Engineer: The target is antibiotic biosynthesis monooxygenase from Pseudomonas.

Target sequence: MSSPAINTVQIRAAQGRSDELGQRLTTLLATLGAAPGCLAYSARRDAGDPLHWTVRGQWRSAAEMQAHFRLPAAQGFIDLLASRLACALDFDH

Starting minibinder: SVVRWSLRLPELGDTPADRAAIDPRRPVVPVALDLSLETADGRVRRRSNKRPIYLDPADPRYAVFRFKVFAFLADAPSDGRLRDV

Predicted starting complex, target first:
């Protein structure tokens, strides 16, 4: 019997890059949202801190949530650091 | 259980080159990434690269780094070991 799951990624944009980060997140999450078991995967900018983004995924099961991190596309989170769009990522799941 | 892990660019300001690492007009800079992982049992494990990593998607060393970091953090550590990045 599967239990629903939620994962969260807190992302800090590099100075001056928050709008561009948001555009990149839209593309990344569209790809990851096709993963098995994904019910929703979205990003929202923090109203109180325009450099802070919260990414939230909703999953049919914890097993499917955990498994999506093994997909090649999930490495796109690390690419946010390499492209200098983000300077910090904090994952909670 | 809850798994928490963090990726961040290194502390800046140690040298002029480190400060330049956040300038988007300088597309290739050697940097260290600091990784931390909190596992469901409450242990916190930290790793920093001993050698600079080029944050350039075309650099083969970045592809190796990305694979190792992600495999470690996504599959971490049923065996309890923290591997070099």
């Amino acid at each position: 019997m599967s239990s629903p799951a939620i994962n969260t990624v807190q992302i800090r944009a590099a100075q001056g890059r928050s709008d561009e980060l948001g555009q990149r997140l839209t593309t990344l999450l569209a790809t990851l949202g096709a993963a098995p078991g994904c019910l929703a995967y979205s990003a929202r900018r923090d109203a109180g801190d325009p450099l802070h983004w919260t990414v939230r995924g909703q999953w049919r099961s914890a097993a499917e949530m955990q498994a999506h991190f093994r997909l090649p596309a999930a490495q796109g989170f690390i690419d946010l650091l390499a492209s200098r769009l983000a300077c910090a990522l904090d994952f909670d799941h | 259980s809850v798994v928490r892990w963090s990726l961040r660019l290194p502390e800046l300001g140690d040298t002029p080159a480190d400060r330049a690492a956040i300038d988007p007009r300088r597309p290739v800079v050697p940097v260290a990434l600091d990784l931390s992982l909190e596992t469901a049992d409450g242990r916190v494990r930290r790793r920093s690269n001993k050698r600079p990593i080029y944050l350039d998607p075309a650099d083969p060393r970045y592809a190796v780094f990305r694979f190792k970091v992600f495999a470690f953090l996504a599959d971490a550590p049923s065996d309890g070991r923290l591997r070099d990045v």

All structures and changes in binding here are computational predictions, not measurements.

The first round changes the binder's arginine 8 to phenylalanine, leucine 9 to isoleucine and valine 69 to isoleucine. What happens?

Analyst: Predicted binding is about the same, so the start remains the reference, the design we build on. The start has no reliable placement on the target. In the variant, Phe8 rests on target Ala88, Ile9 packs against target Cys87 and hydrogen-bonds to its backbone, and Ile69 grazes target Ile78, all without evident benefit.

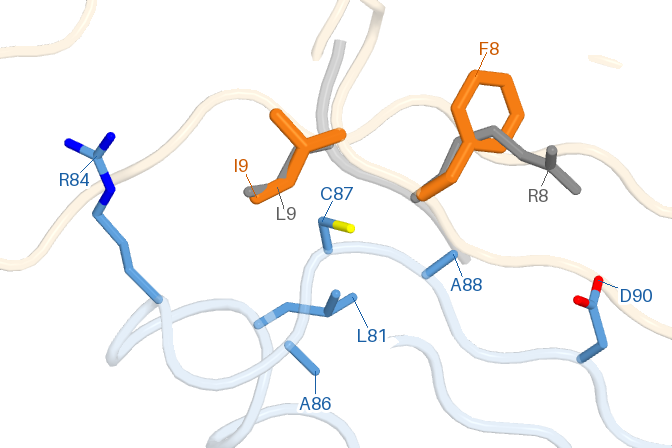
Leucine 9 to isoleucine and arginine 8 to phenylalanine, with old side chains gray, new ones orange and target residues, including Cys87 and Ala88, blue. Each close-up shows one of several predicted models, with close polar atoms joined by dashes; the text counts only contacts that most of the models share.

Engineer: What about leucine 7 to alanine?

Analyst: It is predicted to bind better and becomes the reference. Ala7, in the binder's first strand, forms a backbone hydrogen bond with Leu89 in a target strand. That bond needs no large side chain, so leucine's shape may have hindered the strands from pairing.

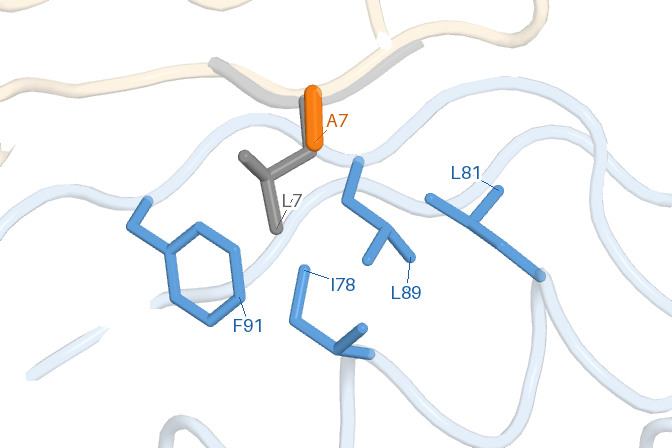
Leucine 7 to alanine, beside target Ile78, Leu81, Leu89 and Phe91.

Engineer: And serine 6 to aspartate with valine 85 to glutamate?

Analyst: The pair comes out far behind in the prediction, with no dependable pose. Binder Ser6 lay against target Asp90, which could repel another carboxylate. Binder Val85, at the chain's end, had no stable contact, but its mutation may contribute too.

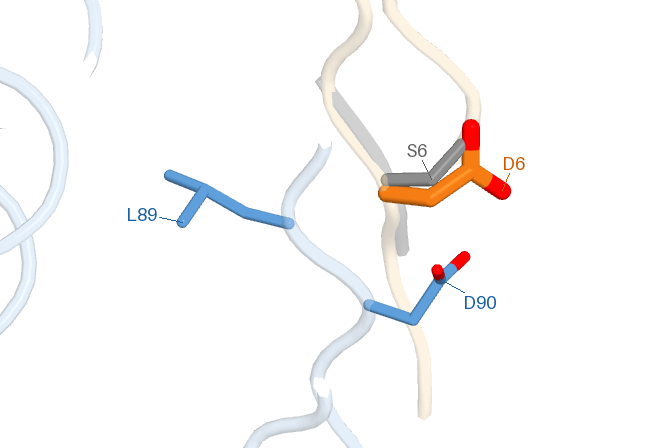
Serine 6 to aspartate, beside target Leu89 and Asp90.

Engineer: How about serine 6 to lysine, valine 29 to methionine and valine 85 to threonine?

Analyst: This variant underperforms in silico, and its placement is uncertain. Lysine could in principle pair with target Asp90, but may be too long for serine's spot. Binder Val29, in the second strand, sat against target Ala82, so the cause could also lie there.

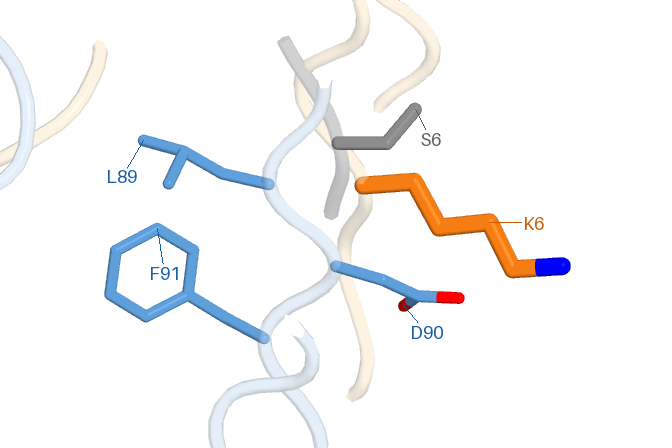
Serine 6 to lysine, with target Leu89, Asp90 and Phe91.

Engineer: What does leucine 82 to tyrosine do?

Analyst: Expected affinity hardly moves, and the reference stays. Neither residue at this binder loop position holds a contact with the target. Elsewhere, binder Val3 stops packing against target His93, at no apparent cost.

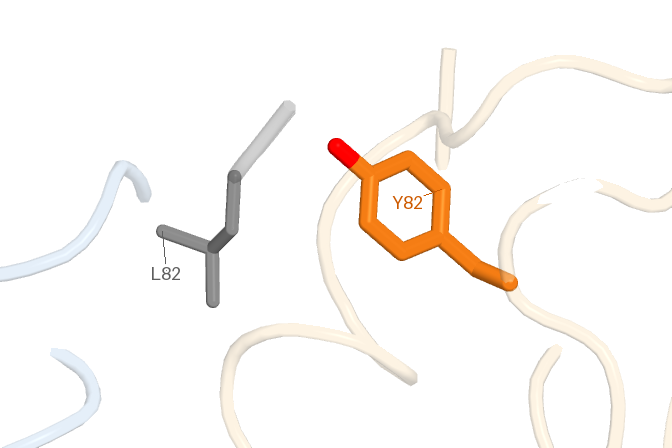
Leucine 82 to tyrosine, with the old binder laid onto the new pose.

Engineer: Next, arginine 4 to glutamate with arginine 66 to threonine?

Analyst: They are expected to reduce affinity sharply, and no convincing pose remains. Binder Arg4 formed a salt bridge with target Asp92, so glutamate plausibly turns attraction into repulsion. Arg66, in the binder's second helix, leaned on target Gln75, which threonine may not reach. Either could account for the loss.

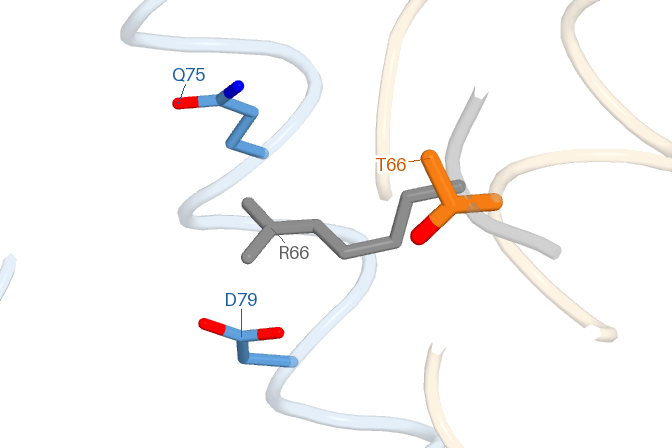
Arginine 66 to threonine near target Gln75 and Asp79, with the variant laid onto the earlier pose.

Engineer: What of valine 28 to glutamate, valine 29 to alanine and leucine 82 to phenylalanine?

Analyst: The prediction is about level, so none is kept. Glu28 brushes target Arg84, where valine had no lasting contact. Ala29 trades packing against target Ala82 for a hydrogen bond from its backbone to that arginine, and Phe82 stays uninvolved. These and other small shifts may cancel out.

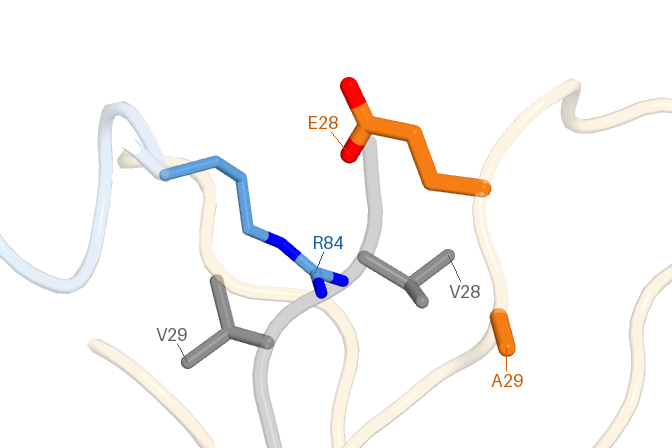
Valine 29 to alanine and valine 28 to glutamate near target Arg84, with the old binder laid onto the new pose.

Engineer: And leucine 9 to valine with tyrosine 54 to aspartate?

Analyst: That design is predicted to bind worse and cannot be placed reliably. Binder Leu9 touched target Leu81 and Cys87 and bonded to the latter's backbone. Tyr54, in the binder's fourth strand, made no consistent target contact, but a charge there might disturb the fold. This round cannot separate the two.

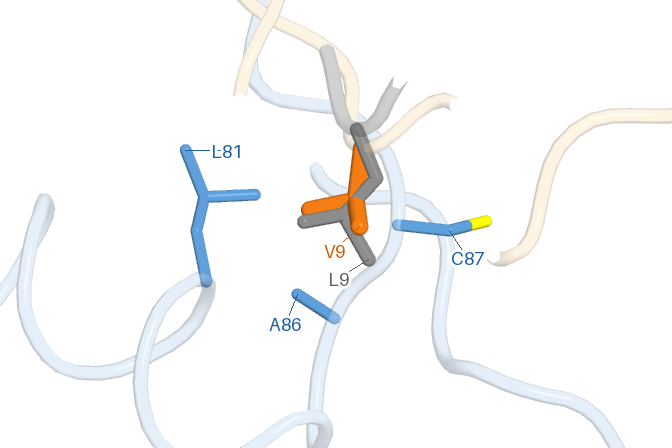
Leucine 9 to valine, beside target Leu81, Ala86 and Cys87.

Engineer: Suppose we change serine 6 to leucine, arginine 66 to histidine and leucine 82 to isoleucine?

Analyst: The set is predicted to diminish binding greatly, leaving the pose unresolved. Leu6 would put a nonpolar group beside target Asp90, and His66 lacks arginine's reach toward target Gln75. Those seem likelier causes than binder position 82, which tolerates other replacements.

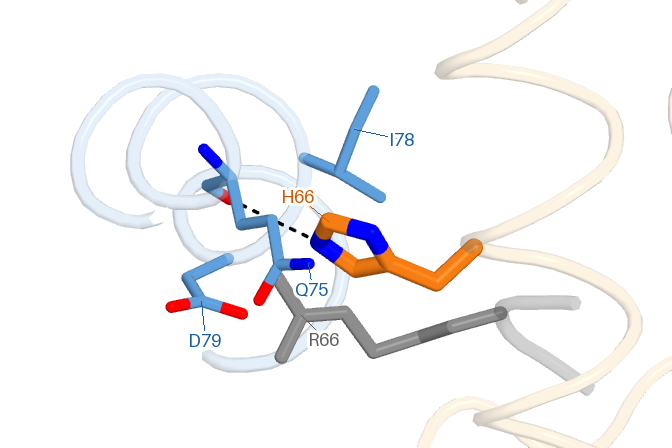
Arginine 66 to histidine, with target Gln75, Ile78 and Asp79.

Engineer: How do alanine 21 to tryptophan and valine 85 to aspartate fare?

Analyst: They underperform badly in silico, with no trustworthy pose. Neither Ala21, in the binder's first helix, nor its Val85 had a regular target contact, so lost contacts don't explain it. Tryptophan may crowd its surroundings, though every variant altering position 85 has also fallen behind.

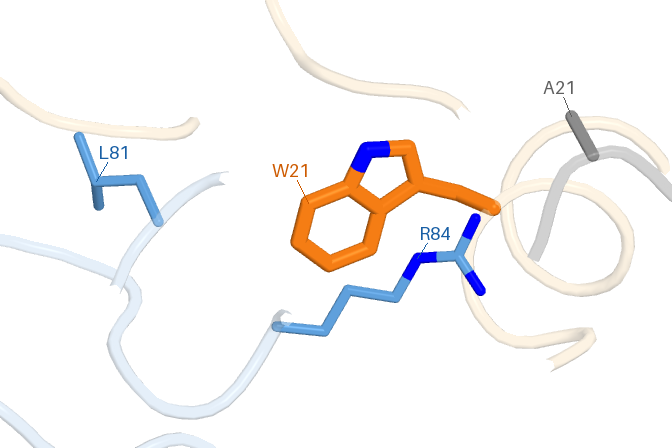
Alanine 21 to tryptophan, near target Leu81 and Arg84.

Engineer: What about valine 28 to alanine alone?

Analyst: It roughly ties in the prediction and is not carried forward. This loop position stays free of the target either way. Binder Phe65 gains packing with target Ile78, while binder Val29 and Phe70 lose theirs with target Ala82 and Ala74, respectively.

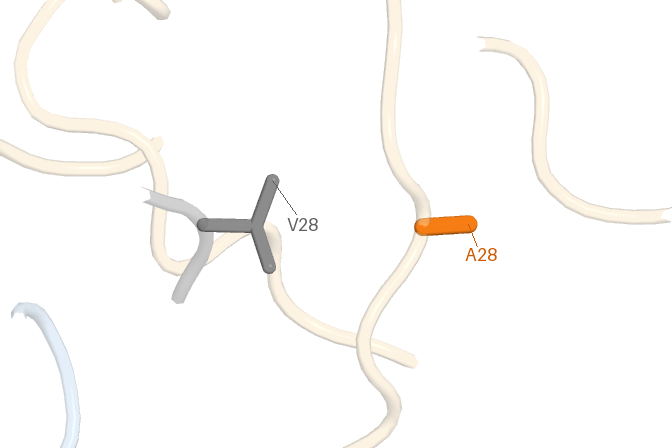
Valine 28 to alanine, with the old binder laid onto the new pose.

Engineer: And serine 6 to valine, leucine 33 to methionine and phenylalanine 70 to valine?

Analyst: Much worse binding is predicted, without a settled pose. Phe70, in the binder's second helix, covered target Ala74 and Gln75, and valine probably fills less of that space. But binder Ser6 also loses its hydroxyl beside target Asp90, and binder Leu33 skimmed target Ile78 and Leu81, so no single cause is established.

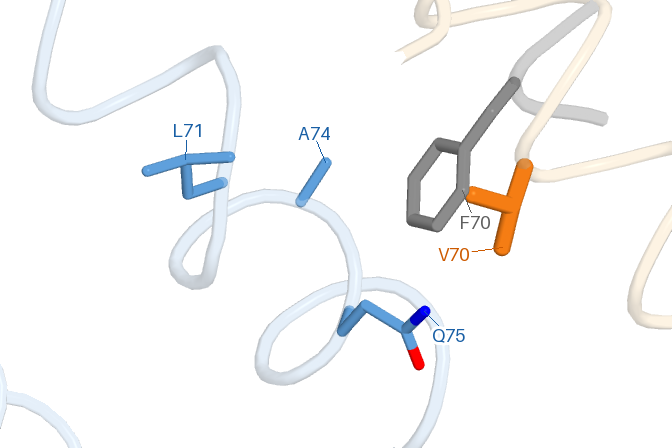
Phenylalanine 70 to valine, beside target Leu71, Ala74 and Gln75.

Engineer: This round has alanine 7 to isoleucine, isoleucine 22 to histidine and valine 28 to alanine. The result?

Analyst: Modelled binding is essentially unchanged, and the reference holds. Ile7 keeps the backbone bond to target Leu89 and adds packing with target Ile78 and Leu81. In the binder's loop, His22 only grazes target Arg84, where isoleucine packed, and Ala28 remains uninvolved. Since isoleucine fits at position 7, leucine's drawback there seems more a matter of shape than size.

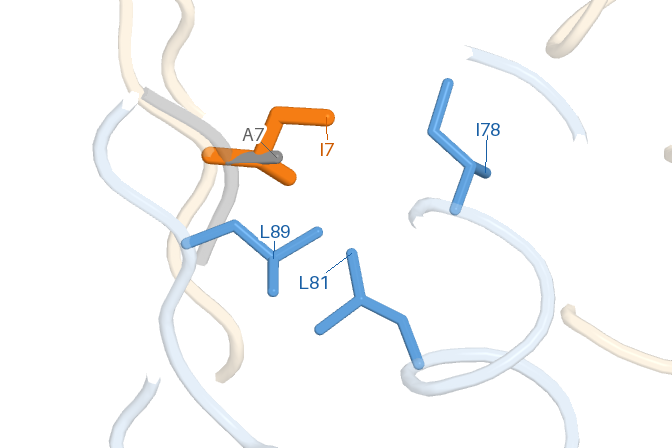
Alanine 7 to isoleucine, with target Ile78, Leu81 and Leu89.

Engineer: What happens with serine 6 to aspartate and arginine 8 to lysine?

Analyst: The variant comes out far behind in the prediction and has no reliable pose. Both original residues met target Asp90, Ser6 by packing and Arg8 through a salt bridge. Aspartate probably brings repulsion, and the shorter lysine may not reproduce the bridge.

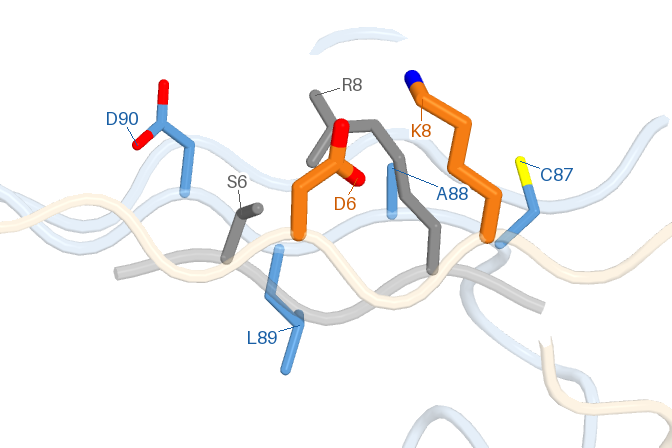
Arginine 8 to lysine and serine 6 to aspartate, along target Cys87, Ala88, Leu89 and Asp90.

Engineer: And tryptophan 5 to valine with serine 78 to arginine?

Analyst: Together they are predicted to boost binding greatly, and both enter the reference. Binder Trp5 touched target Ala74, Ile78 and Phe91 and hydrogen-bonded to target His93. Val5 retains only the packing and backbone bond with Phe91. Binder Arg78, in the second helix, just reaches target Gln66, where serine had no steady partner.

Elsewhere, binder Ser6 now hydrogen-bonds to target Asp90, binder Leu55 meets target Leu81, and binder Val29 shifts from target Ala82 to Arg84. Removing the bulky ring may let the binder seat better, though neither mutation is tested alone.

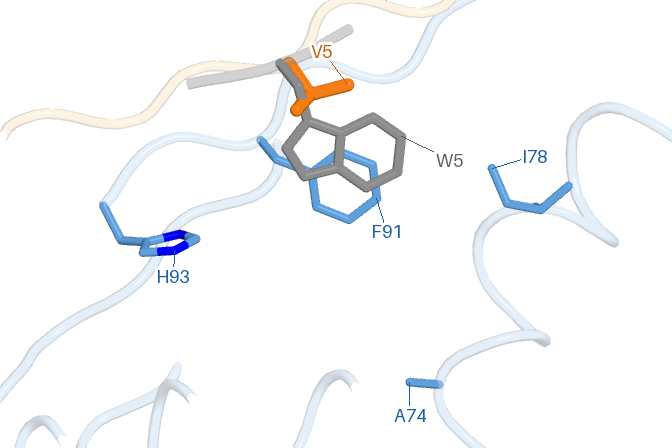
Tryptophan 5 to valine, among target Ala74, Ile78, Phe91 and His93.

Engineer: How does leucine 73 to phenylalanine do?

Analyst: It underperforms heavily in silico. Both residues, in the binder's second helix, lie against target Phe69, Phe91 and His93, with a hydrogen bond from their backbone to His93. The contacts therefore don't explain the drop; perhaps a rigid ring fits poorly among these aromatics.

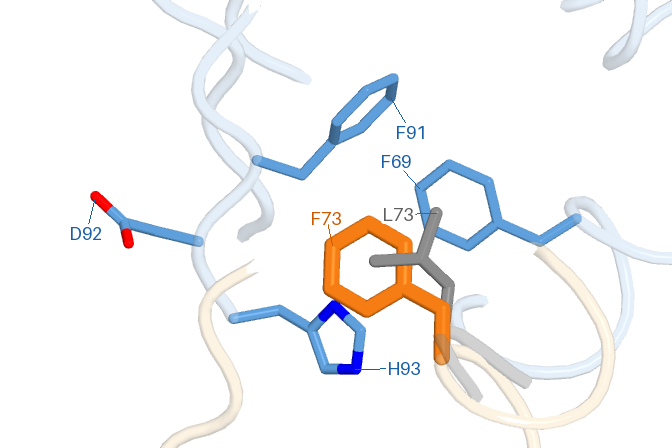
Leucine 73 to phenylalanine, with target Phe69, Phe91 and His93.

Engineer: What about valine 5 to leucine, leucine 9 to alanine and valine 28 to glycine?

Analyst: They are expected to enhance affinity, making this the reference. Leu5 keeps the packing and backbone bond with target Phe91. Ala9 gives up packing with target Leu81 and Cys87 but retains its backbone bond, and Gly28 drops a faint touch on target Arg84.

Binder Glu11 now meets target Cys87, and binder Val29 and Pro57 meet target Ala82, while binder Arg4 loses packing with target Asp92. Smaller side chains may let neighbors settle closer, but the gain belongs to the set.

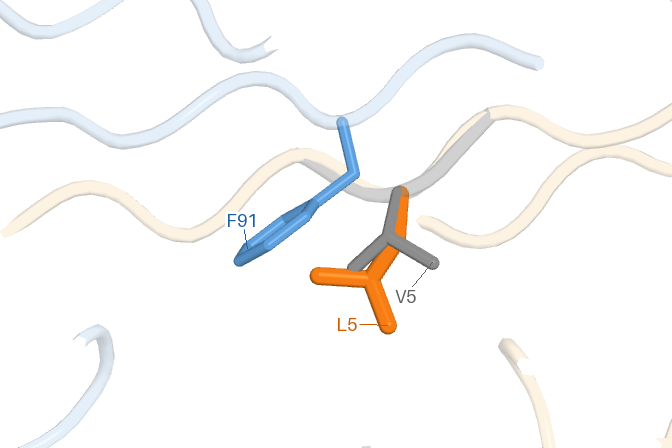
Valine 5 to leucine, beside target Phe91.

Engineer: And phenylalanine 67 to arginine?

Analyst: It makes little difference to predicted binding, so phenylalanine stays. Binder Phe67 skims target Arg70 and Gln75, and arginine skims only Gln75. This helix position seems too peripheral for the swap to matter.

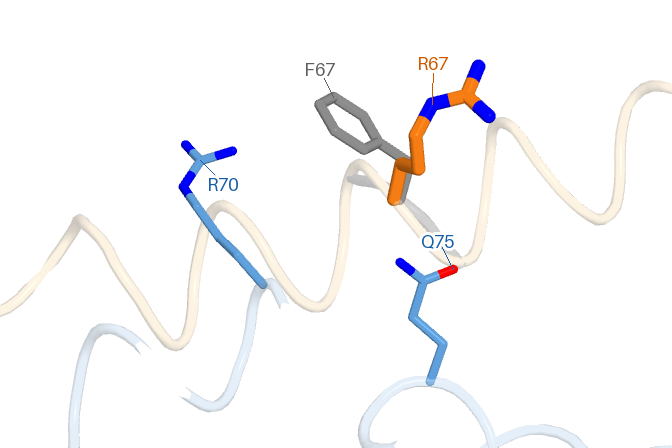
Phenylalanine 67 to arginine, near target Arg70 and Gln75.

Engineer: What do valine 3 to leucine and valine 29 to proline do?

Analyst: The design is predicted to bind far worse. Leu3 keeps the packing and backbone bond with target His93, and Pro29 still rests on target Ala82 and Arg84. However, binder Arg8 loses its salt bridge to target Asp90, binder Pro57 leaves target Ala82, and binder Arg78 approaches the like-charged target Arg70. Proline may distort the second strand and shift the binder, though Leu3 could contribute.

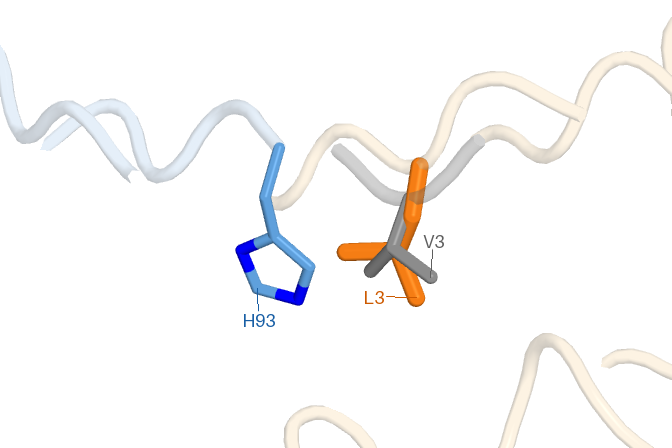
Valine 3 to leucine, beside target His93.

Engineer: Which design is best overall?

Analyst: The reference from round 17, which comes out far ahead of the start in the prediction and has a confidently modelled interface. Its net mutations are tryptophan 5 to leucine, leucine 7 to alanine, leucine 9 to alanine, valine 28 to glycine and serine 78 to arginine.

Final sequence: SVVRLSARAPELGDTPADRAAIDPRRPGVPVALDLSLETADGRVRRRSNKRPIYLDPADPRYAVFRFKVFAFLADAPRDGRLRDV

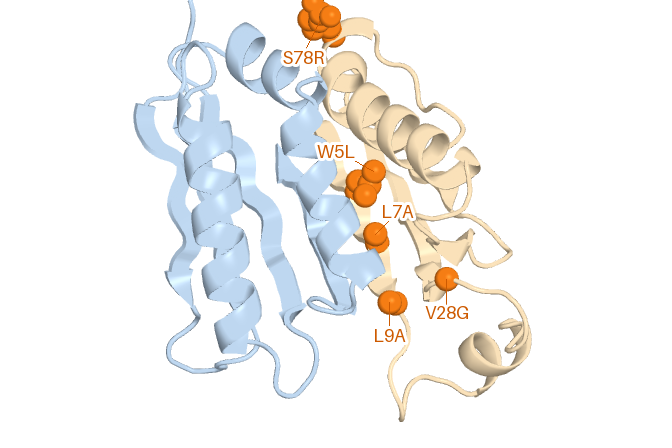
The whole final complex, with the target pale blue, the binder pale orange and side chains that differ from the start as orange spheres.

Engineer: So what does this target want from a binder?

Analyst: The predictions favor a strand that pairs backbone to backbone with target Cys87, Leu89, Phe91 and His93. They prefer modest nonpolar side chains along it: the binder's Val3, Leu5, Ala7 and Ala9. Between these, polar residues complement the target's acids, with binder Arg4 meeting target Asp92, and binder Ser6 and Arg8 meeting target Asp90.

The favored design also covers the target's helical surface. Binder Tyr62, Phe65, Arg66 and Phe70 gather around target Ile78, while binder Leu73 sits against target Phe69, Phe91 and His93. The binder's nonpolar Val29, Leu55 and Pro57 cover target Ala82. Salt bridges join binder Arg66 to target Asp79 and binder Asp75 to target Arg70. Binder positions 28, 67 and 82 appear tolerant.

The clearest thing to avoid is phenylalanine at binder position 73. With less certainty, since the mutations come in groups, the predictions also disfavor tryptophan at 5, proline at 29, acids facing the target's aspartates, and replacing the binder's Ser6, Arg66, Phe70 or Val85.